How does a protein grip a greasy pocket whose rim carries charges? Bacterial steroid Delta-isomerase poses this problem: its site mixes aromatic and aliphatic side chains with acidic ones, so a binder has to cover nonpolar surface without stranding polar groups away from water. The binder here is a nanobody.

Target sequence: MPDPVRMEAAVHEYVAAFADGSPERVAALFAEDATVEDPVGTPPHVGREAILVFYAESMKTGAKLTLEGPVRLTADHAVFPFSVHLHWEGSDKRVDVIDTFRFNENNQIIEMRAYFGPLNMHGFA

Starting nanobody: QLQLVESGGGLVQAGGSMRLSCAASRNIEYYLVGWHRQAPGKQRELVAKIFLDSTSYADSVKGRFTISRDNTKNTVYLQMNSLKVEDTAVYYCAAKSIFSGSRYWGQGTQVTVSS

In silico complex, binder last:
Amino acid sequence: MPDPVRMEAAVHEYVAAFADGSPERVAALFAEDATVEDPVGTPPHVGREAILVFYAESMKTGAKLTLEGPVRLTADHAVFPFSVHLHWEGSDKRVDVIDTFRFNENNQIIEMRAYFGPLNMHGFA
Amino acid sequence: QLQLVESGGGLVQAGGSMRLSCAASRNIEYYLVGWHRQAPGKQRELVAKIFLDSTSYADSVKGRFTISRDNTKNTVYLQMNSLKVEDTAVYYCAAKSIFSGSRYWGQGTQVTVSS
């Protein structure tokens, strides 16, 4: 069973890695064979290499994350609400997102899913 | 990672119509996709862009050009009507995901409008 203290710490490290602009710090949270589905309903990024590329590209927007409430924890999931603030296409944007992280026995994220749709995207229209 | 292939260019008479296609190698639903053009000796300029259901156009093409997308085919279209000689250019498709600082470019397709 993953450790709930370590699961919550992973959420804070994820946020801090964006503040630092370090995609390597994000990728280090994931298992080698993990998946990132962002947003849900789109093809996932599979494996740590693809995940690193995804976050490296996203950080070029200057994206910063703000936790909008407490992290919810289950036996093997962390679930948290946050906003993404980014500069994209010449102006500031905000996306309101819920992520789910599922952890393996080694406290690594094996599955990440990001929940948002067009109504959660502000400044894009 | 993302490959874009433009097609549909060629020679057309002024007043004619032409449709360009931009086929993507993967799902582009959450990408900003734009058509840009570059005439000889000029800077590349944005012509039209689409993100989700939102579109915008350069003033020089409003009412004549229509951008659209078919996510089931991973394809974005540019319908060009009432073509003018001034529309002669290489047309490029570009795509940028919502969480990306990088834009992917196709190789371009030539559109030539003759009088």
């Amino acid at each position: 069973m993953p450790d709930p203290v370590r699961m919550e710490a992973a959420v804070h490290e994820y946020v801090a890695a964006f503040a630092d602009g370090s995609p390597e710090r994000v990728a280090a949270l994931f298992a080698e064979d993990a998946t990132v589905e962002d947003p849900v309903g789109t093809p996932p990024h599979v494996g740590r290499e693809a995940i690193l590329v995804f976050y490296a590209e996203s950080m070029k927007t200057g994206a910063k994350l703000t936790l909008e409430g407490p992290v919810r924890l289950t036996a093997d999931h962390a679930v948290f609400p946050f906003s993404v603030h980014l500069h994209w296409e010449g102006s500031d944007k905000r996306v309101d997102v819920i992520d789910t992280f599922r952890f393996n026995e080694n406290n690594q994220i094996i599955e990440m899913r990001a929940y948002f749709g067009p109504l959660n995207m502000h400044g894009f229209a | 990672q993302l490959q874009l292939v433009e097609s549909g260019g060629g020679l057309v008479q002024a007043g004619g119509s032409m449709r360009l296609s931009c086929a993507a190698s993967r799902n582009i639903e959450y990408y900003l996709v734009g058509w840009h053009r570059q005439a000889p000796g000029k800077q590349r300029e944005l012509v039209a862009k689409i993100f989700l259901d939102s579109t915008s156009y350069a003033d020089s093409v409003k009412g004549r050009f229509t951008i659209s997308r078919d996510n089931t085919k991973n394809t974005v279209y540019l319908q060009m009507n009432s073509l003018k000689v001034e529309d002669t250019a290489v047309y490029y498709c570009a795509a940028k995901s919502i969480f990306s600082g990088s834009r992917y470019w196709g190789q371009g397709t030539q559109v030539t409008v003759s009088s």

All structures and outcomes below are computed, by modelling each complex and assessing its interface, and none is measured. Residues are numbered sequentially along each chain, not by an antibody scheme. Each variant is built on and compared with the template, the best design so far.

Q: What is the predicted verdict on F99→W in the binder's CDR3: a help, a hindrance, or neither for binding?

A: A help, and W99 joins the template. F99 rests against target S58, V84, V95 and F116, with a backbone hydrogen bond to S58. Tryptophan keeps all of this, reaches target D38, F54 and L86, and hydrogen bonds to D38. The larger ring probably fills the pocket better, while its NH offers the acid a partner that phenylalanine cannot.

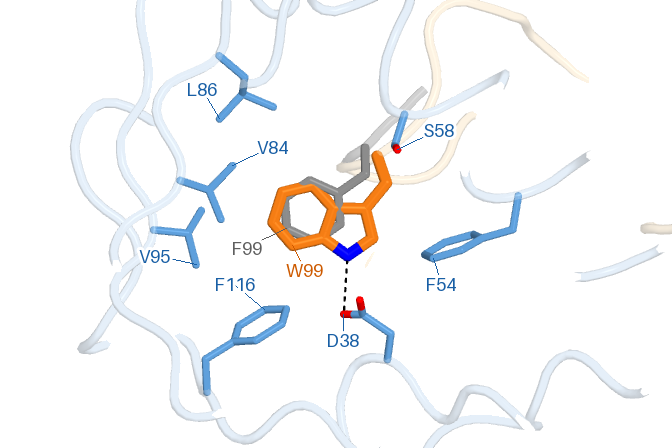
F99→W among target D38, F54, S58, V84, L86, V95 and F116, with the old side chain gray, the new one orange and target residues blue. Each close-up shows one of several predicted models, with close polar atoms joined by dashes; the text goes by what most predictions agree on, which may be fewer bonds.

Q: The Y30→H + F51→I + I98→L variant and the template are predicted to bind about equally. True or false?

A: False; the variant is predicted to bind far worse. In the template, these residues from CDR1, CDR2 and CDR3 converge on target M121 and its neighbours. The variant cannot be placed reliably on the target, so there are no new contacts to interpret, and no single swap can be blamed.

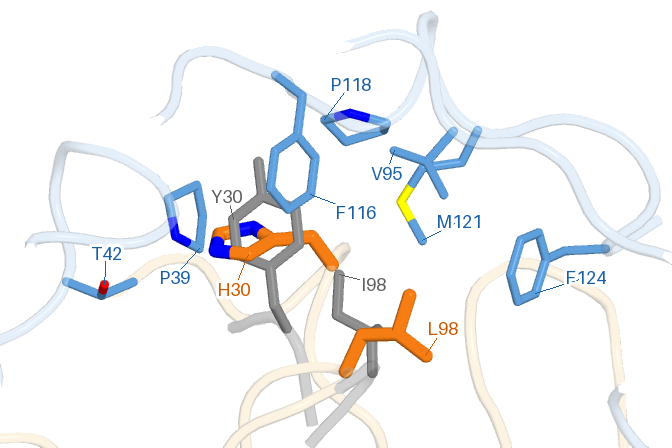
I98→L and Y30→H with target P39, T42, F116, M121 and F124.

Q: Should I expect S54→T + I98→L + W99→F to boost binding?

A: No, expect a decline. In CDR2, T54 settles against target A125, which serine only grazed. Binder L98 keeps isoleucine's nonpolar partners but loses the backbone hydrogen bond to target W88, and F99 gives up the bond to target D38 along with much of the pocket. Undoing the tryptophan plausibly contributes, though the other swaps may too.

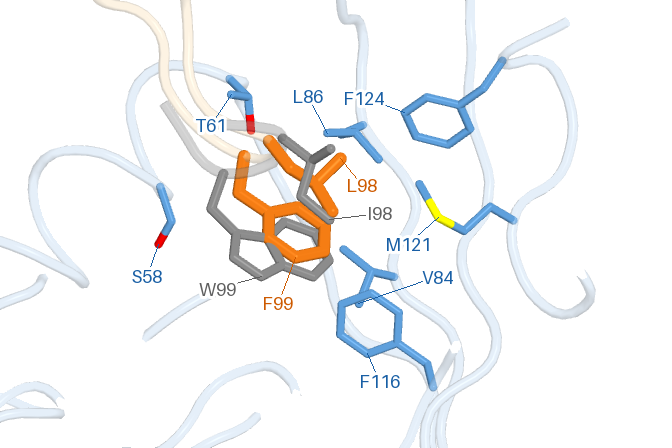
W99→F and I98→L with target S58, V84, L86, F116, M121 and F124.

Q: Briefly: Y30→I + S54→T and predicted binding?

A: The pair impairs it. Binder Y30 lies across target P39, T42, F116, P118 and M121, and the smaller isoleucine no longer reaches T42. Binder T54 again meets target A125, while binder L52 loses target M121. A broad ring may suit this surface better, but neither swap is tested alone.

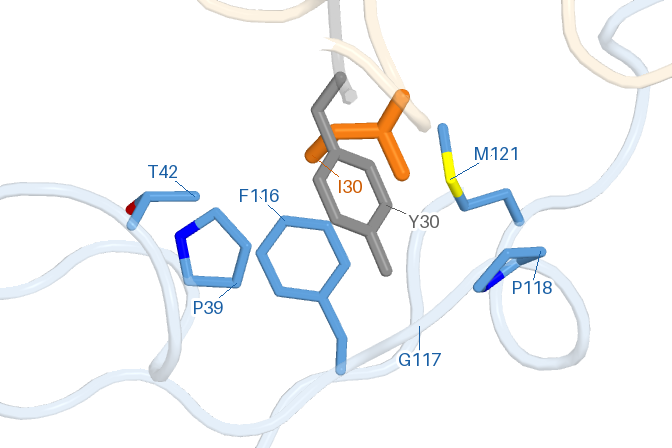
Y30→I with target P39, T42, F116, P118 and M121.

Q: Good or bad for modelled binding: R26→W?

A: Bad. In CDR1, R26 leans on target P43 and hydrogen bonds to its backbone, whereas tryptophan only leans. Binder N27 gains a bond to the backbone of target G41, but binder Y30 loses target F116 and M121. The bulky ring may nudge the loop out of position.

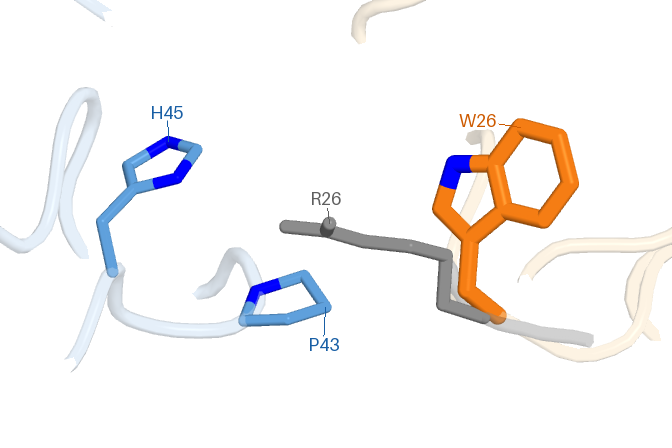
R26→W beside target P43 and H45.

Q: Could you give me a verdict on R26→N + S97→G: a help, a hindrance, or neither?

A: A predicted help to binding, and both swaps enter the template. Binder N26 still touches target P43, without arginine's hydrogen bond. In CDR3, G97 keeps serine's backbone bond to target W88, and G101 gains a further bond to target E57. Glycine allows backbone shapes that other residues resist, which might let the loop settle, but this variant alone cannot divide the credit.

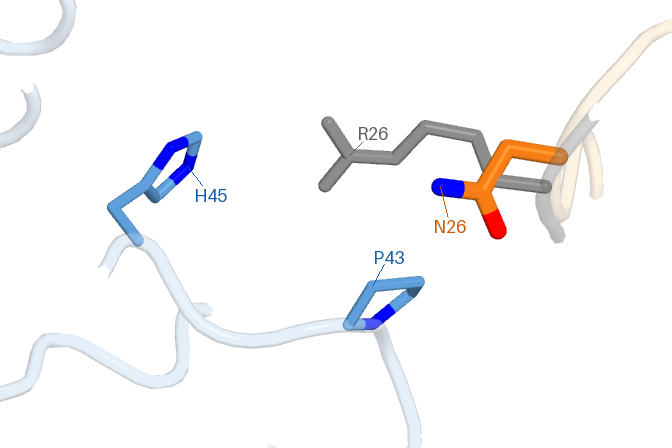
R26→N beside target P43 and H45.

Q: The I98→L variant and the template bind about equally in the model. True or false?

A: False; the variant is modelled to bind worse. Both side chains sit against target F116, M121 and F124, and the backbone bond to target W88 survives. The only contact lost is between binder Y30 and target P118, so the contacts explain little of the decline.

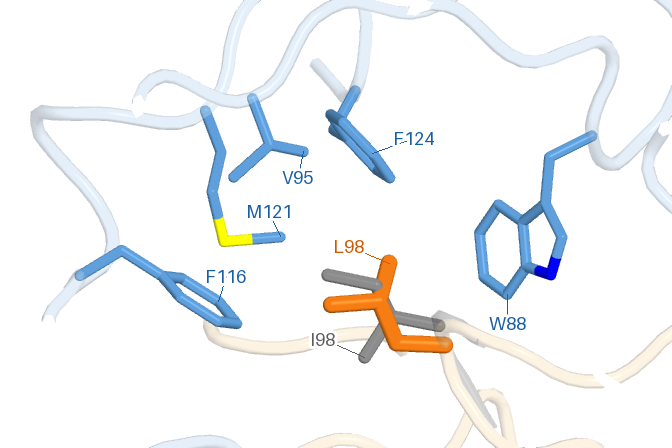
I98→L with target W88, F116, M121 and F124.

Q: Should I expect stronger binding from L52→W + K96→F + G97→L?

A: No, expect a steep decline. In the template, binder L52 covers target P118 and M121, K96 forms a salt bridge with target E89, and G97 bonds to target W88. The variant yields no trustworthy bound arrangement. Every swap adds bulk, so crowding is a reasonable guess, though no contacts confirm it.

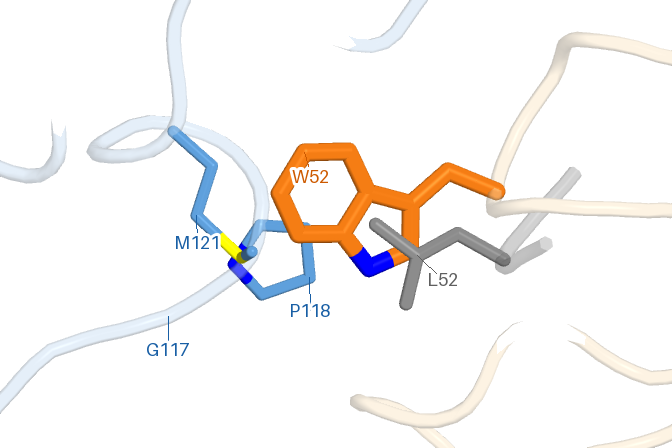
L52→W with target G117, P118 and M121.

Q: Briefly: N26→R and predicted binding?

A: Essentially no effect, and the template keeps N26. The restored arginine leaves target P43 and only brushes target H45, while binder K96 and S100 lose contacts with target W88. Since arginine and asparagine perform alike here, S97→G probably accounts for the earlier paired gain.

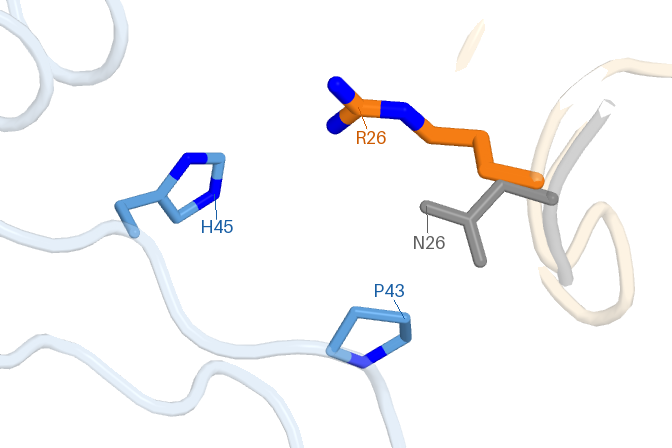
N26→R beside target P43 and H45.

Q: Good or bad for predicted binding: I98→L + R103→F?

A: Bad. Binder L98 keeps isoleucine's contacts, and Y30 again loses target P118. In CDR3, phenylalanine cannot replace the salt bridge from R103 to target E89 and hardly reaches that residue, although binder K49 now pairs with it. Because I98→L is unfavourable alone, the cost of R103→F remains uncertain.

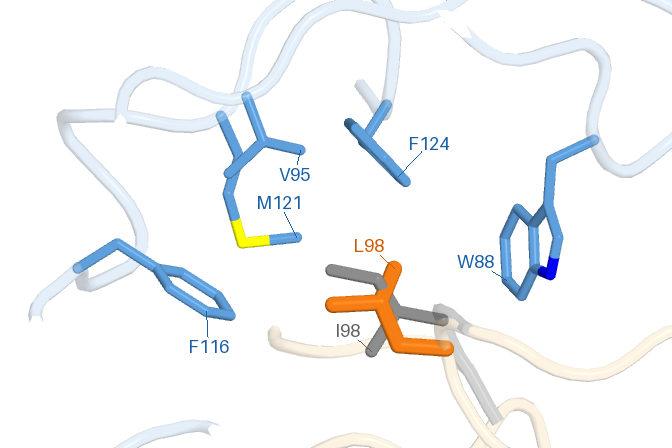
I98→L with target W88, V95, F116, M121 and F124.

Q: What is your verdict on S102→N: a help, a hindrance, or neither?

A: A predicted hindrance to binding. In CDR3, S102 holds target E57 through both backbone and side chain, and asparagine keeps only the side-chain bond. Binder N26 also loses target P43, and Y30 loses target F116 and P118. The short serine may be what lets the backbone approach the acid.

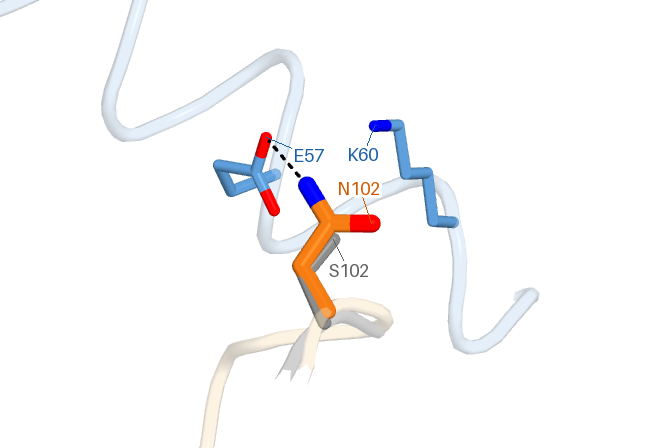
S102→N near target E57 and K60.

Q: The K96→L variant and the template are predicted to bind about equally. True or false?

A: True, so the template keeps K96. Leucine gives up the salt bridge to target E89, stays on target W88 and adds target F124. The binder shifts as well, with its E29 and Y30 replacing N26 and N27 against target P43. The new contacts may offset the lost charge pair.

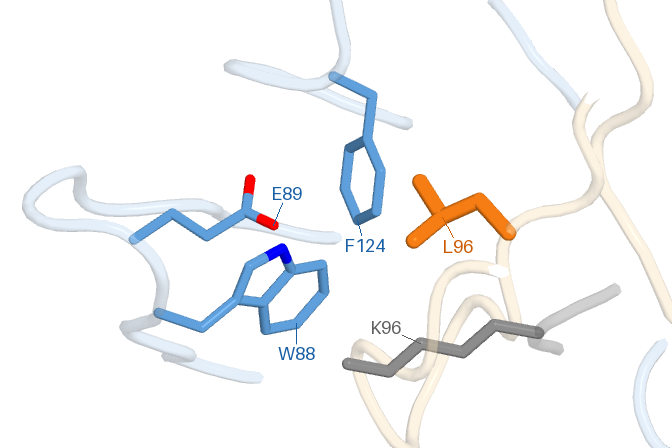
K96→L with target W88, E89 and F124.

Q: Should I expect Y30→F + L52→D + S102→A to boost binding?

A: No, expect a large drop. Binder F30 keeps tyrosine's partners and adds target G117. However, D52 loses target M121 and puts a charge against nonpolar surface, while A102 forfeits the hydrogen bonds to target E57. Binder F51 also parts from target W88. Both the new charge and the missing bonds look costly, but their shares cannot be separated.

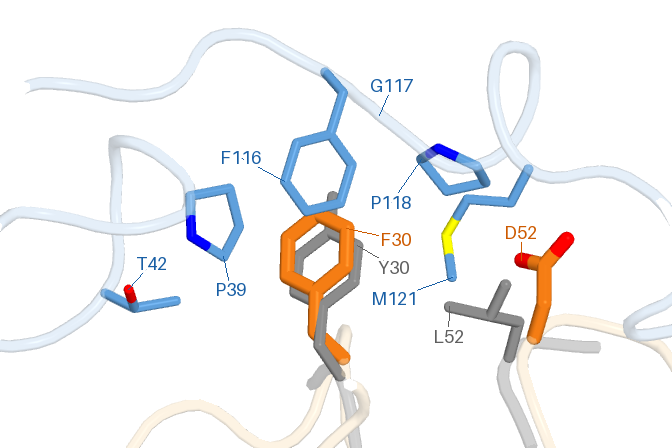
Y30→F and L52→D with target P39, T42, F116, G117, P118 and M121.

Q: Briefly: L32→I and modelled binding?

A: It impairs it severely. This CDR1 position touches target W88 and E89 with either side chain, yet binder G97, I98 and S100 all lose their backbone hydrogen bonds to W88. Isoleucine branches closer to the backbone than leucine, which may disturb how CDR3 lies against that tryptophan. A swap can keep its own contacts and still disrupt others.

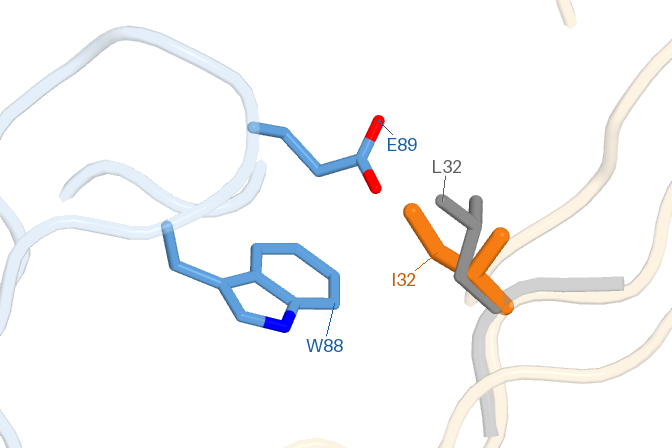
L32→I beside target W88 and E89.

Q: Good or bad for predicted binding: W99→M?

A: Very bad. Methionine retains target V84 and F116 and the backbone bond to target S58, but loses the rest of the pocket, including the bond to target D38. As with phenylalanine, being nonpolar seems insufficient to match tryptophan's broad ring and hydrogen bond donor.

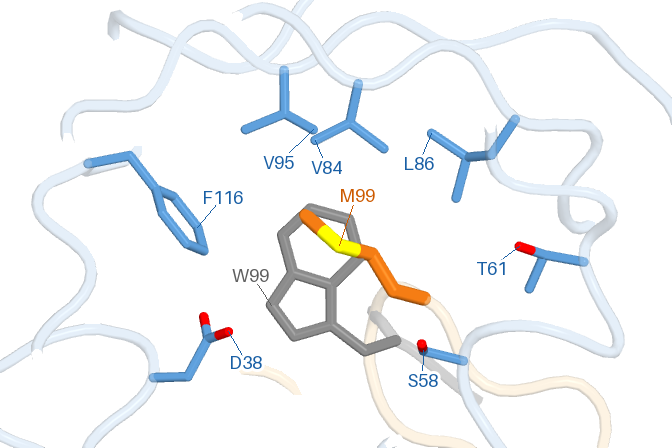
W99→M among target D38, S58, V84, L86, V95 and F116.

Q: Could you give me a verdict on N26→V + F51→V + L52→I: a help, a hindrance, or neither?

A: A major hindrance to predicted binding. Binder V26 lets go of target P43, as does its neighbour N27. In CDR2, I52 preserves leucine's partners, but V51 keeps only target F124, losing W88 and M121. Valine is probably too short to span that patch, although the other swaps may share the blame.

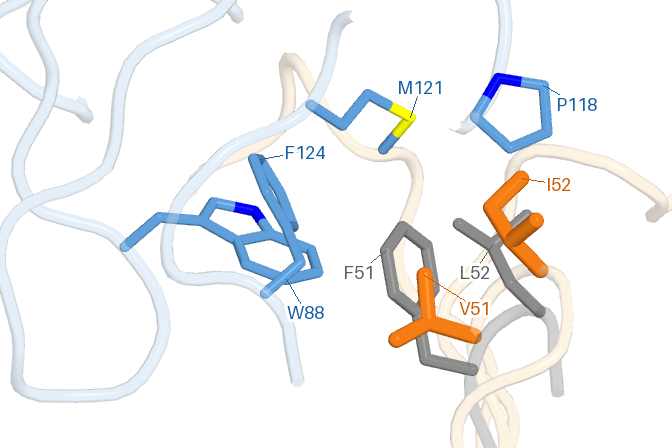
F51→V and L52→I with target W88, P118, M121 and F124.

Q: The K96→L + I98→L + G101→V variant and the template are predicted to bind about equally. True or false?

A: False; the variant is predicted to bind better, and all three swaps are kept. Binder L96 lies against target W88 and E89 without a salt bridge. L98 stays on target F116, M121 and F124 but loses its backbone bond to W88. V101 retains part of glycine's backbone bonding to target E57 and adds side-chain contact with target K60 and T61.

Alone, K96→L is neutral and I98→L unfavourable, which makes valine's added contact a tempting explanation. However, G101→V is never tested alone and the swaps may cooperate, so the gain belongs to the combination.

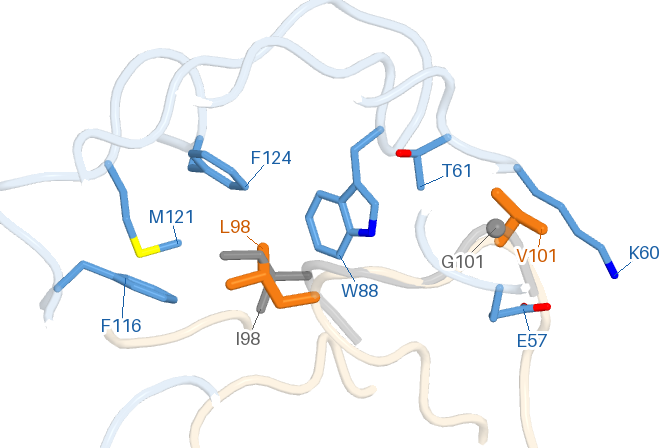
I98→L and G101→V with target E57, K60, T61, W88, F116, M121 and F124.

This variant is the best design overall, carrying R26→N + K96→L + S97→G + I98→L + F99→W + G101→V. It is predicted to bind far better than the starting nanobody, and its interface is modelled with confidence.

Final sequence: QLQLVESGGGLVQAGGSMRLSCAASNNIEYYLVGWHRQAPGKQRELVAKIFLDSTSYADSVKGRFTISRDNTKNTVYLQMNSLKVEDTAVYYCAALGLWSVSRYWGQGTQVTVSS

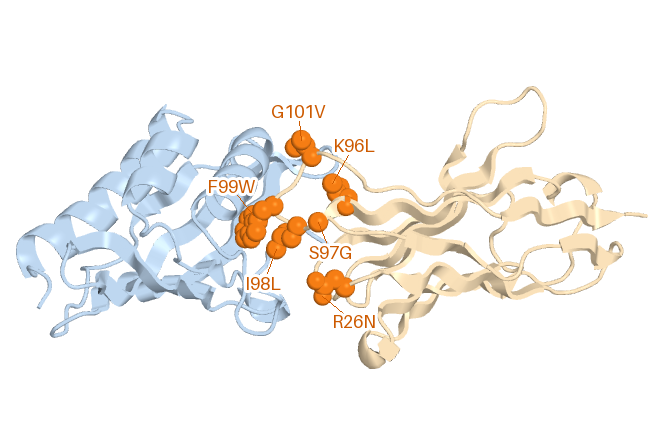
The whole final complex, with the target pale blue, the binder pale orange and the side chains that differ from the start as orange spheres.

The predictions favor a binder anchored by tryptophan at position 99, where it fills the nonpolar pocket and hydrogen bonds to target D38. Around it, they favor a CDR3 whose backbone can bond to target W88, with glycine at 97 and leucine at 32 in nearby CDR1. Binder L96, L98 and V101 are favored as a set, while isoleucine is preferred at 98 without those partners. On the acidic rim, the best design uses serines at 100 and 102 for target E57 and arginine at 103 for target E89.

Over the target's nonpolar patch around M121, the models support keeping aromatic rings at binder positions 30 and 51 and leucine at 52, though that evidence comes from combined swaps. Binder position 26 accepts asparagine or arginine. The predictions argue against tryptophan at 26, isoleucine at 32, phenylalanine or methionine at 99 and asparagine at 102, and, less certainly, against a negative charge at 52 or added bulk at 52, 96 and 97 together.